The target is a carboxymuconolactone decarboxylase-like domain-containing protein.

Target sequence: MTPDPTTPDPTTPNPTTPETTPPEPMTPADLTPAPLDREAGYALLAELAGPVAVATLGGLDGLAPGFADWIVTSLFGGTYQRPGLALRDRQIANLAALAALGGVEPQLADHVRNSLRIGMTREEITEVIVHLAPYVGVPKALAGLRVAASTFTAAEAPTTKAPAAGTPESDTPAPDTSASVTPAEARA

Starting minibinder: MNKEEYFAFADSKERSMREVLAAAQRYRRRLAKRNGEDLDAVDAKYEEQNREADDYMREMRSRYQ

Predicted structure:
Amino acid sequence: MTPDPTTPDPTTPNPTTPETTPPEPMTPADLTPAPLDREAGYALLAELAGPVAVATLGGLDGLAPGFADWIVTSLFGGTYQRPGLALRDRQIANLAALAALGGVEPQLADHVRNSLRIGMTREEITEVIVHLAPYVGVPKALAGLRVAASTFTAAEAPTTKAPAAGTPESDTPAPDTSASVTPAEARA
Amino acid sequence: MNKEEYFAFADSKERSMREVLAAAQRYRRRLAKRNGEDLDAVDAKYEEQNREADDYMREMRSRYQ
Repeated sequence: MTPDPTTPDPTTPNPTTPETTPPEPMTPADLTPAPLDREAGYALLAELAGPVAVATLGGLDGLAPGFADWIVTSLFGGTYQRPGLALRDRQIANLAALAALGGVEPQLADHVRNSLRIGMTREEITEVIVHLAPYVGVPKALAGLRVAASTFTAAEAPTTKAPAAGTPESDTPAPDTSASVTPAEARA
Repeated sequence: MNKEEYFAFADSKERSMREVLAAAQRYRRRLAKRNGEDLDAVDAKYEEQNREADDYMREMRSRYQ
């Protein structure tokens, strides 16, 4: 009866080094979602949308405490921070989603403006919306194009439009005045 | 809103906005240092945003009168 010295002995302790070939079982930490990055979120908000958007969003605290912070941390500090899709491509996805949803013209206009700020051209933004027509229908594509056109016009405006017209304040009433909001053709 | 309340609200909004911009600039400077990137470019970007904030706050305060 001859022992086989090359046969692994199941009672022999493995080396202390964890060299397992099979994947290790997942731990609770492996199941935890990636952390949100609040600092990155606020930095991106400022860079993408500018300081006026920061002020406007923060004004929600009077009505809905903490909701603006949640938006910043979960969206700009969350999904925007994931690798695998560039900021420009995320903006294309946003433009497509908002145009397809409809009824959110202020947010579509905001993201047209944001896309311009990061270097997308008017022609590129226009082509994003045109491309939607076979998928969402010509009326929704036309509505989105009107919002884009109005936003492009506002971005070209003389100084009286850009600095004088300030972003409308949704979080606190102005003193007995309306915000200087020119009716946007894109909203029609 | 009376005059005192309006300008107190405007001051509070400006403070919050400036604090966010300053924190964002500090964060981006940390990243730029870590990545060997141009700190002057970061500072120029935030200088431009602060000028944009100046214009906004001037306009907002002018609306009371």

All structures and outcomes described here come from computation, and none from measurement.

Consider E52S. Glu52, in the binder's second helix, rests against the target's Pro51 and forms a salt bridge with its Arg117. Relative to the starting design, which is the reference, predicted affinity is sharply lowered. Ser52 only grazes Pro51, and the binder changes position. A short, neutral side chain supplies neither the reach nor the charge to pair with arginine, which probably explains the loss.

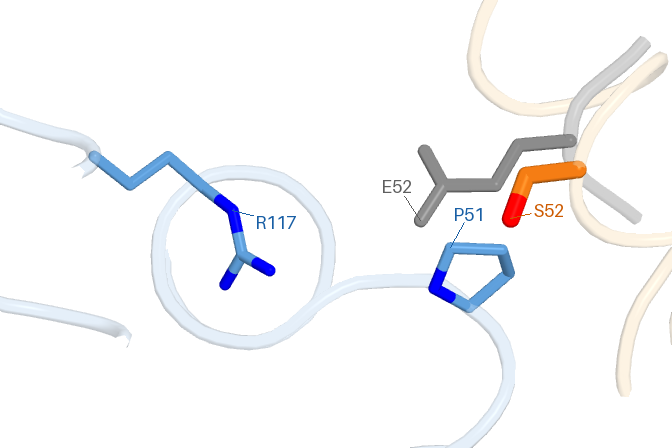
The E52S site with target Pro51 and Arg117, showing the old side chain in gray, the new one in orange and target residues in blue. Dashes in these pictures mark polar contacts in a single prediction; the text counts only contacts that most of the models share.

The second mutant combines K45E with E52Q. Binder Lys45 lightly brushes target Glu47, while Glu52 holds the bridge to Arg117. Modelled engagement of the target wanes greatly. Glu45 finds no steady partner, Gln52 hardly meets Pro51, and the repositioned binder trades the contact of its Ala53 with target Pro51 for one of its Tyr56 with target Ala55. Glutamine has glutamate's length without its charge, suggesting that charge matters, although K45E may share the blame.

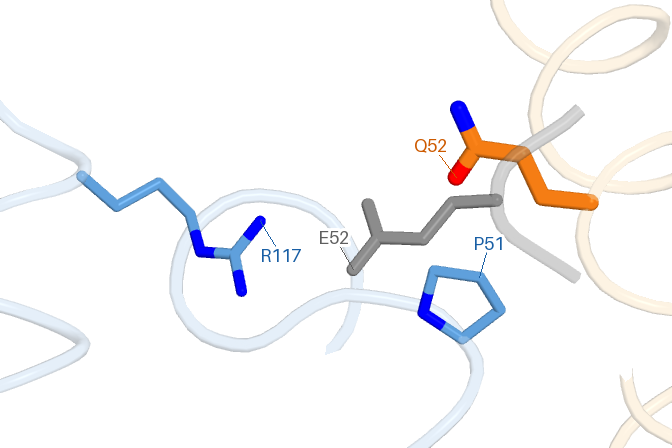
E52Q with target Pro51 and Arg117.

The next substitutions are S16Y, in the first helix, and M60L, in the second. Neither original residue touches the target steadily. With this pair, the binder is expected to bind more tightly, and the mutant becomes the reference. In an adjusted pose, Tyr16 lies against target Val54 and Gly58, while Leu60 makes no lasting contact. The ring may cover exposed surface, or leucine may stabilize the binder's helix; this mutant cannot separate the two.

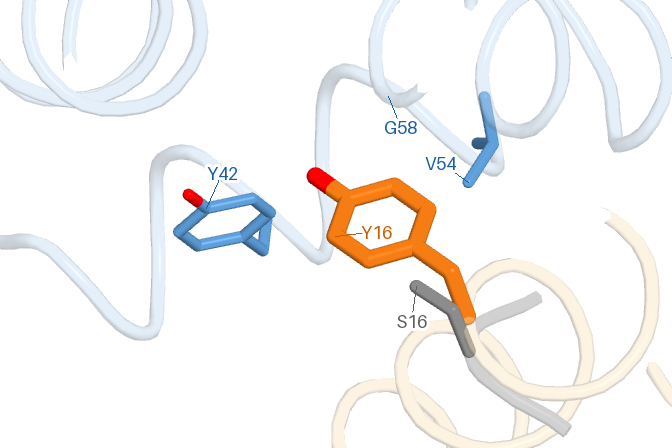
S16Y with target Tyr42, Val54 and Gly58.

Now take R30N with E52Y. Binder Arg30 pairs with target Glu39, and Glu52 with target Arg117. Predicted affinity falls far below that of the reference. Asn30 has no steady partner, Tyr52 keeps only the contact with Pro51, and the binder moves. Packing apparently cannot make up for removing both salt bridges.

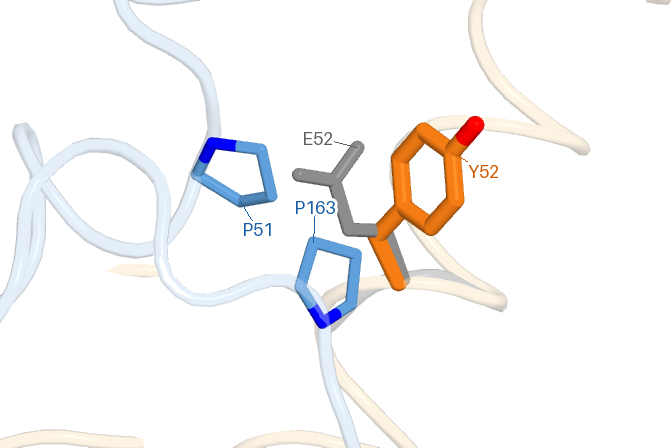
E52Y with target Pro51 and Pro163, the old binder superimposed on the new pose.

Y56R replaces a second-helix tyrosine that leans on target Val52. Computed engagement weakens greatly. Arg56 still reaches Val52, but binder Gln49 loses a contact it makes with target Pro51 in the reference. A flexible, charged side chain is probably a poorer cover for valine than a broad aromatic ring.

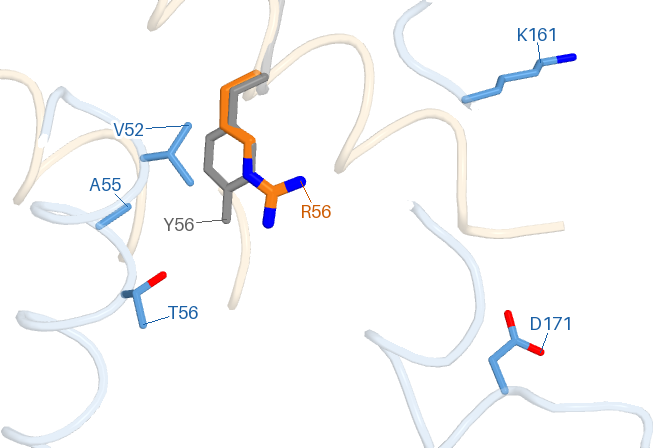
Y56R with target Val52, Ala55, Thr56, Lys161 and Asp171.

Y27R and Y46N exchange a tyrosine in each helix. Tyr27 spans target Glu39, Ala40 and Ala43, while Tyr46 lies against target Glu47 and hydrogen-bonds to it. This mutant is expected to bind far less tightly. Arg27 no longer covers Ala43, Asn46 has no steady contact, and binder Arg28 loses its salt bridge to Glu47. The damage plausibly reflects a breakdown of the contacts around Glu47, though either substitution could contribute.

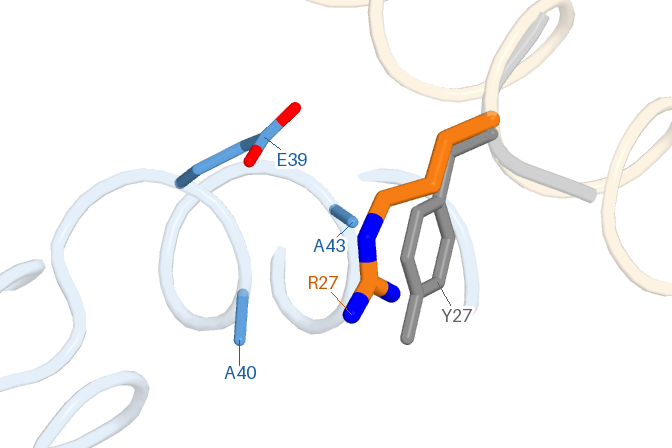
Y27R with target Glu39, Ala40 and Ala43, the old binder superimposed on the new pose.

Consider N2T, in the loop at the binder's amino terminus, where Asn2 has no steady target contact. Predicted affinity is neither appreciably raised nor lowered, and the reference is retained. Thr2 also stays clear of the target, as befits a position outside the interface.

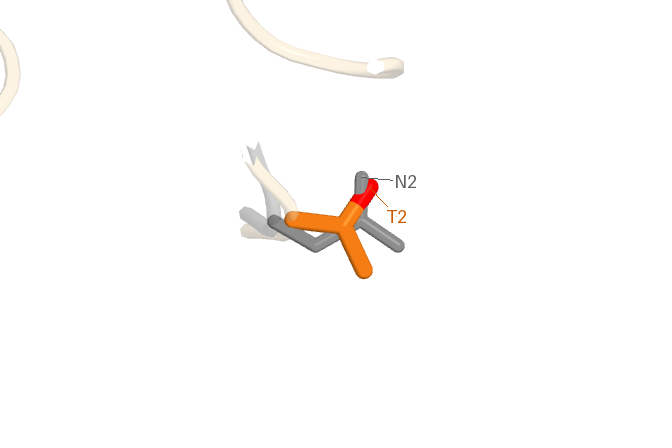
N2T, with the old binder superimposed on the new pose and no target residue near enough to draw.

The next mutant joins Y16F to Q49R. Tyr16 touches target Val54 and Gly58; Gln49 touches target Pro51 and hydrogen-bonds to the backbone of Ala46. Modelled engagement wanes. Phe16 additionally reaches target Tyr42, Leu45's neighbourhood being taken up by binder Val20, and extends to target Leu57 and Ala68. As the binder tilts into these contacts, however, its Leu21 and Ala53 leave Pro51 and its Tyr46 stops packing against Glu47. Arg49 keeps the hydrogen bond but brings positive charge near target Arg117. Repulsion and the lost packing may together outweigh the added contacts.

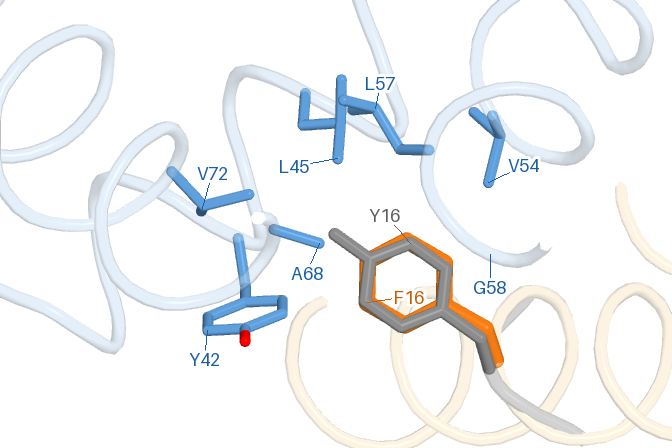
Y16F with target Tyr42, Leu45, Val54, Leu57, Gly58, Ala68 and Val72, the old binder superimposed on the new pose.

R30Y alters only the first-helix arginine that pairs with target Glu39. The binder is expected to bind less tightly. Tyr30 makes no steady contact, so the simplest reading is that the salt bridge is useful and a neutral ring cannot replace it.

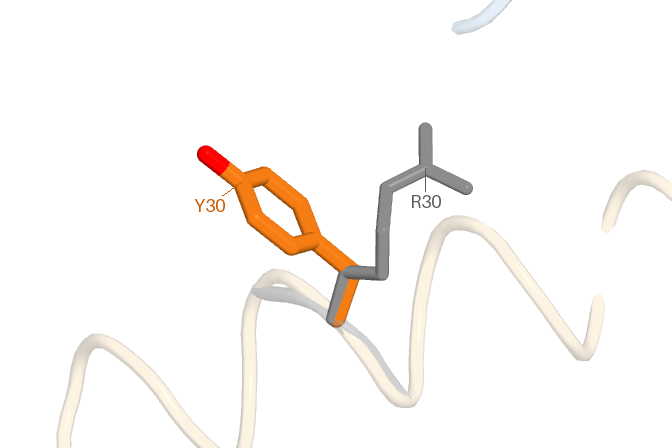
R30Y, with the old binder superimposed on the new pose and no target residue near enough to draw.

Take E52D together with Y56A, at the binder residues facing target Pro51 and Arg117, and target Val52, respectively. Predicted affinity is sharply lowered. Asp52 touches Pro51 but forms no salt bridge, Ala56 scarcely reaches Val52, and Gln49 leaves Pro51 as the binder resettles. Aspartate keeps the charge but is one methylene shorter, so reach may matter too, although the missing ring could account for much of the loss.

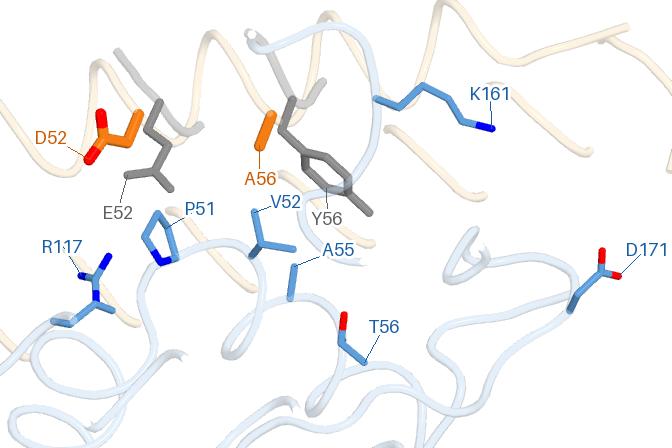
E52D and Y56A with nearby target residues, including Pro51, Val52 and Arg117.

Q49L replaces the glutamine that contacts target Pro51 and hydrogen-bonds to the backbone of Ala46. Computed engagement intensifies, and this mutant becomes the reference, carrying S16Y and M60L with it. Leu49 gives up both interactions and instead lies against target Glu47. It may shelter the nonpolar stem of that glutamate, and leucine also favors helix. A hydrogen bond can be worth little when water offers an equivalent one.

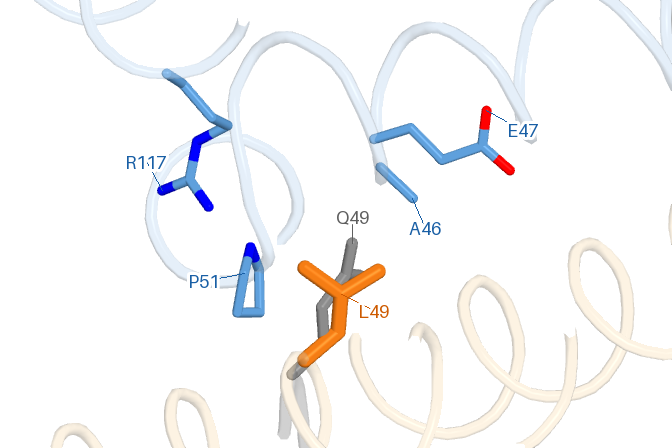
Q49L with target Ala46, Glu47, Pro51 and Arg117.

Y27R is next made alone, replacing the ring over target Glu39, Ala40 and Ala43. The binder is expected to bind less tightly than the new reference. Arg27 keeps Glu39 and Ala40 but misses Ala43. The binder also slides, so that its Arg28 no longer nestles against Ala43 and Glu47, and its Leu49 leaves Glu47. Although arginine might seem suited to a nearby glutamate, the flat ring appears better at covering the alanines and positioning its neighbors.

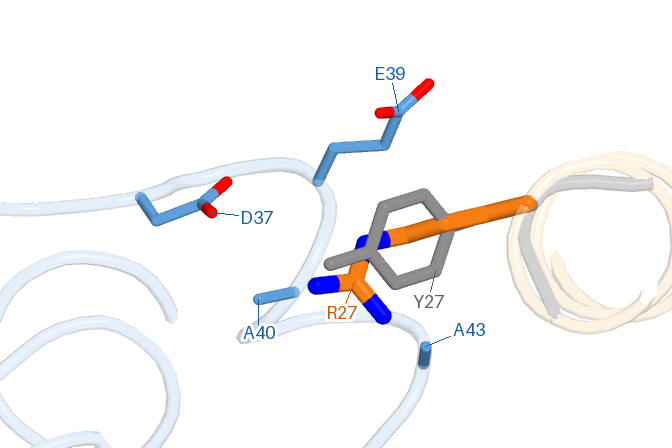
Y27R with target Asp37, Glu39, Ala40 and Ala43, the old binder superimposed on the new pose.

Consider A53V with R63Q. Binder Ala53 touches target Pro51, whereas Arg63, near the end of the second helix, has no steady partner. Predicted affinity is essentially unaltered, and the reference stands. Val53 keeps the Pro51 contact and Gln63 skims target Pro168. A change of pose brings binder Tyr16 to target Ala55 and binder Met17 to target Val52. Position 53 seems to tolerate a slightly larger nonpolar group, but the extra contacts yield no net gain.

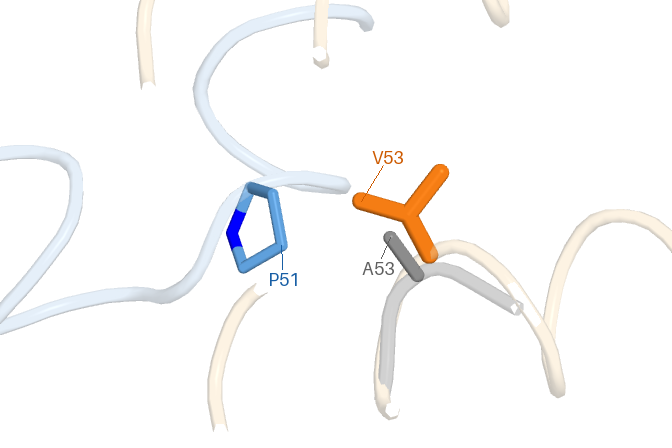
A53V with target Pro51, the old binder superimposed on the new pose.

Y56E puts an acid in place of the ring on target Val52. Modelled engagement declines. Glu56 still touches Val52, from a displaced pose. Since both charge signs fare worse than tyrosine here, the likely requirement is a broad, largely nonpolar surface.

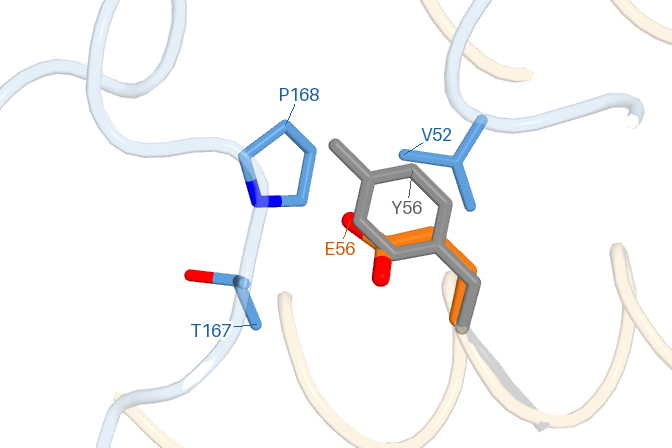
Y56E with target Val52, Thr167 and Pro168, the old binder superimposed on the new pose.

Y46F and Y56M change the tyrosines facing target Glu47 and Val52, respectively. The binder is expected to bind less tightly. Phe46 stays against Glu47 but lacks the hydroxyl for a hydrogen bond. Met56 touches Val52 and Ala55, and binder Met17 gains target Val54 as the pose adjusts. The missing hydrogen bond, the missing ring at position 56, or both may be responsible.

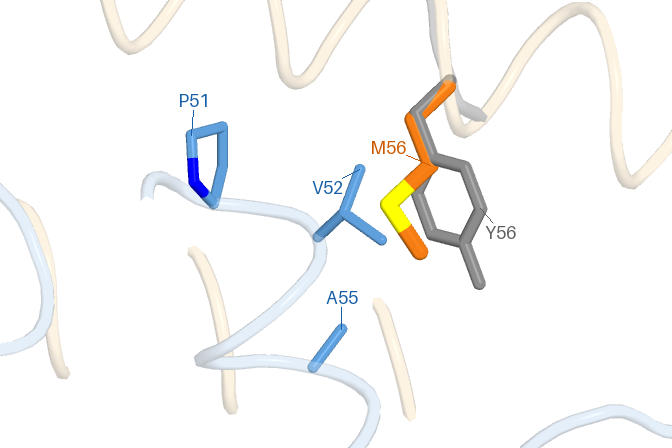
Y56M with target Pro51, Val52 and Ala55, the old binder superimposed on the new pose.

Now take Y16S, which restores the original serine where tyrosine contacts target Val54 and Gly58. Predicted affinity is about level with the reference, which keeps Tyr16. Ser16 makes no steady contact, so the ring seems dispensable, at least with Leu49 present. This raises the possibility that M60L contributed to the earlier gain, although target contacts do not explain how.

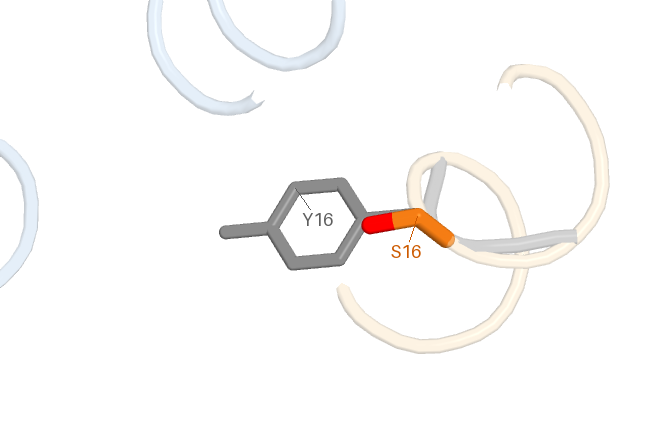
Y16S, with the old binder superimposed on the new pose and no target residue near enough to draw.

K13Y and R28D both lie in the first helix. Lys13 touches target Ala55, while Arg28 lies against target Ala43 and Glu47 and forms a salt bridge with the latter. Computed engagement wanes greatly. Tyr13 keeps Ala55 and adds packing and a hydrogen bond with target Thr56, but Asp28 merely brushes Ala43. In the altered pose, binder Lys45 switches from packing against Glu47 to a salt bridge with it, and Tyr46 loses Glu47 entirely. Replacing that glutamate's positive partner with an acid is the likelier cause, though neither substitution is tested alone.

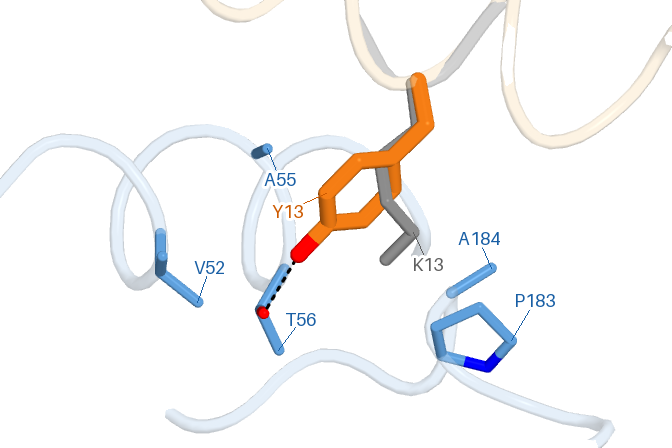
K13Y with nearby target residues, including Val52, Ala55 and Thr56, the old binder superimposed on the new pose.

A53E and Y56A change the residues resting on target Pro51 and Val52, respectively. The binder is expected to bind far less tightly. Glu53 still meets Pro51, but Ala56 only grazes Val52, and binder Arg28 stops packing against Glu47 as the pose changes. Adding charge while removing a ring probably leaves this nonpolar patch poorly covered.

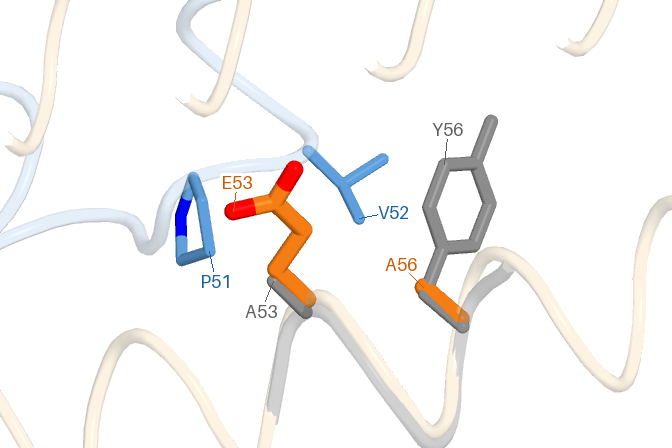
A53E and Y56A with target Pro51 and Val52, the old binder superimposed on the new pose.

The best design overall carries S16Y, Q49L and M60L. It has a confidently modelled interface and is predicted to bind far better than the starting design.

Final sequence: MNKEEYFAFADSKERYMREVLAAAQRYRRRLAKRNGEDLDAVDAKYEELNREADDYMRELRSRYQ

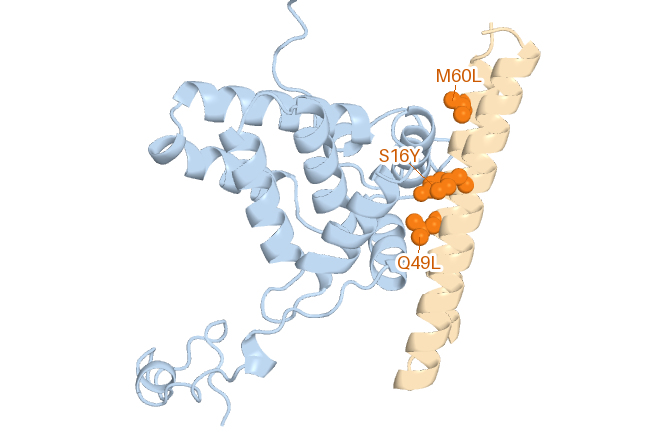
The final complex, with the target in pale blue, the binder in pale orange and side chains that differ from the start as orange spheres.

The predictions favor a binder that covers the target's small nonpolar residues and pairs with the charges around them. Glu52 suits target Arg117, apparently through both charge and length, and Arg30 suits target Glu39. Around target Glu47, the favored arrangement is positive Arg28, hydrogen-bonding Tyr46 and nonpolar Leu49, although only Leu49 is tested in isolation. Tyrosine is preferred at binder position 27, over target Ala40 and Ala43, and at position 56, over target Val52. A small nonpolar residue fits position 53. Binder Met17, Val20, Leu21 and Ala24 supply further nonpolar packing but are never varied, while positions 2 and 16 appear tolerant.

The predictions disfavor shortening or neutralizing the salt-bridge partners and replacing Tyr27 or Tyr56 with charged residues. They also suggest avoiding like charges near target Glu47 and Arg117, and new contacts that come at the expense of those around target Glu47 and Pro51.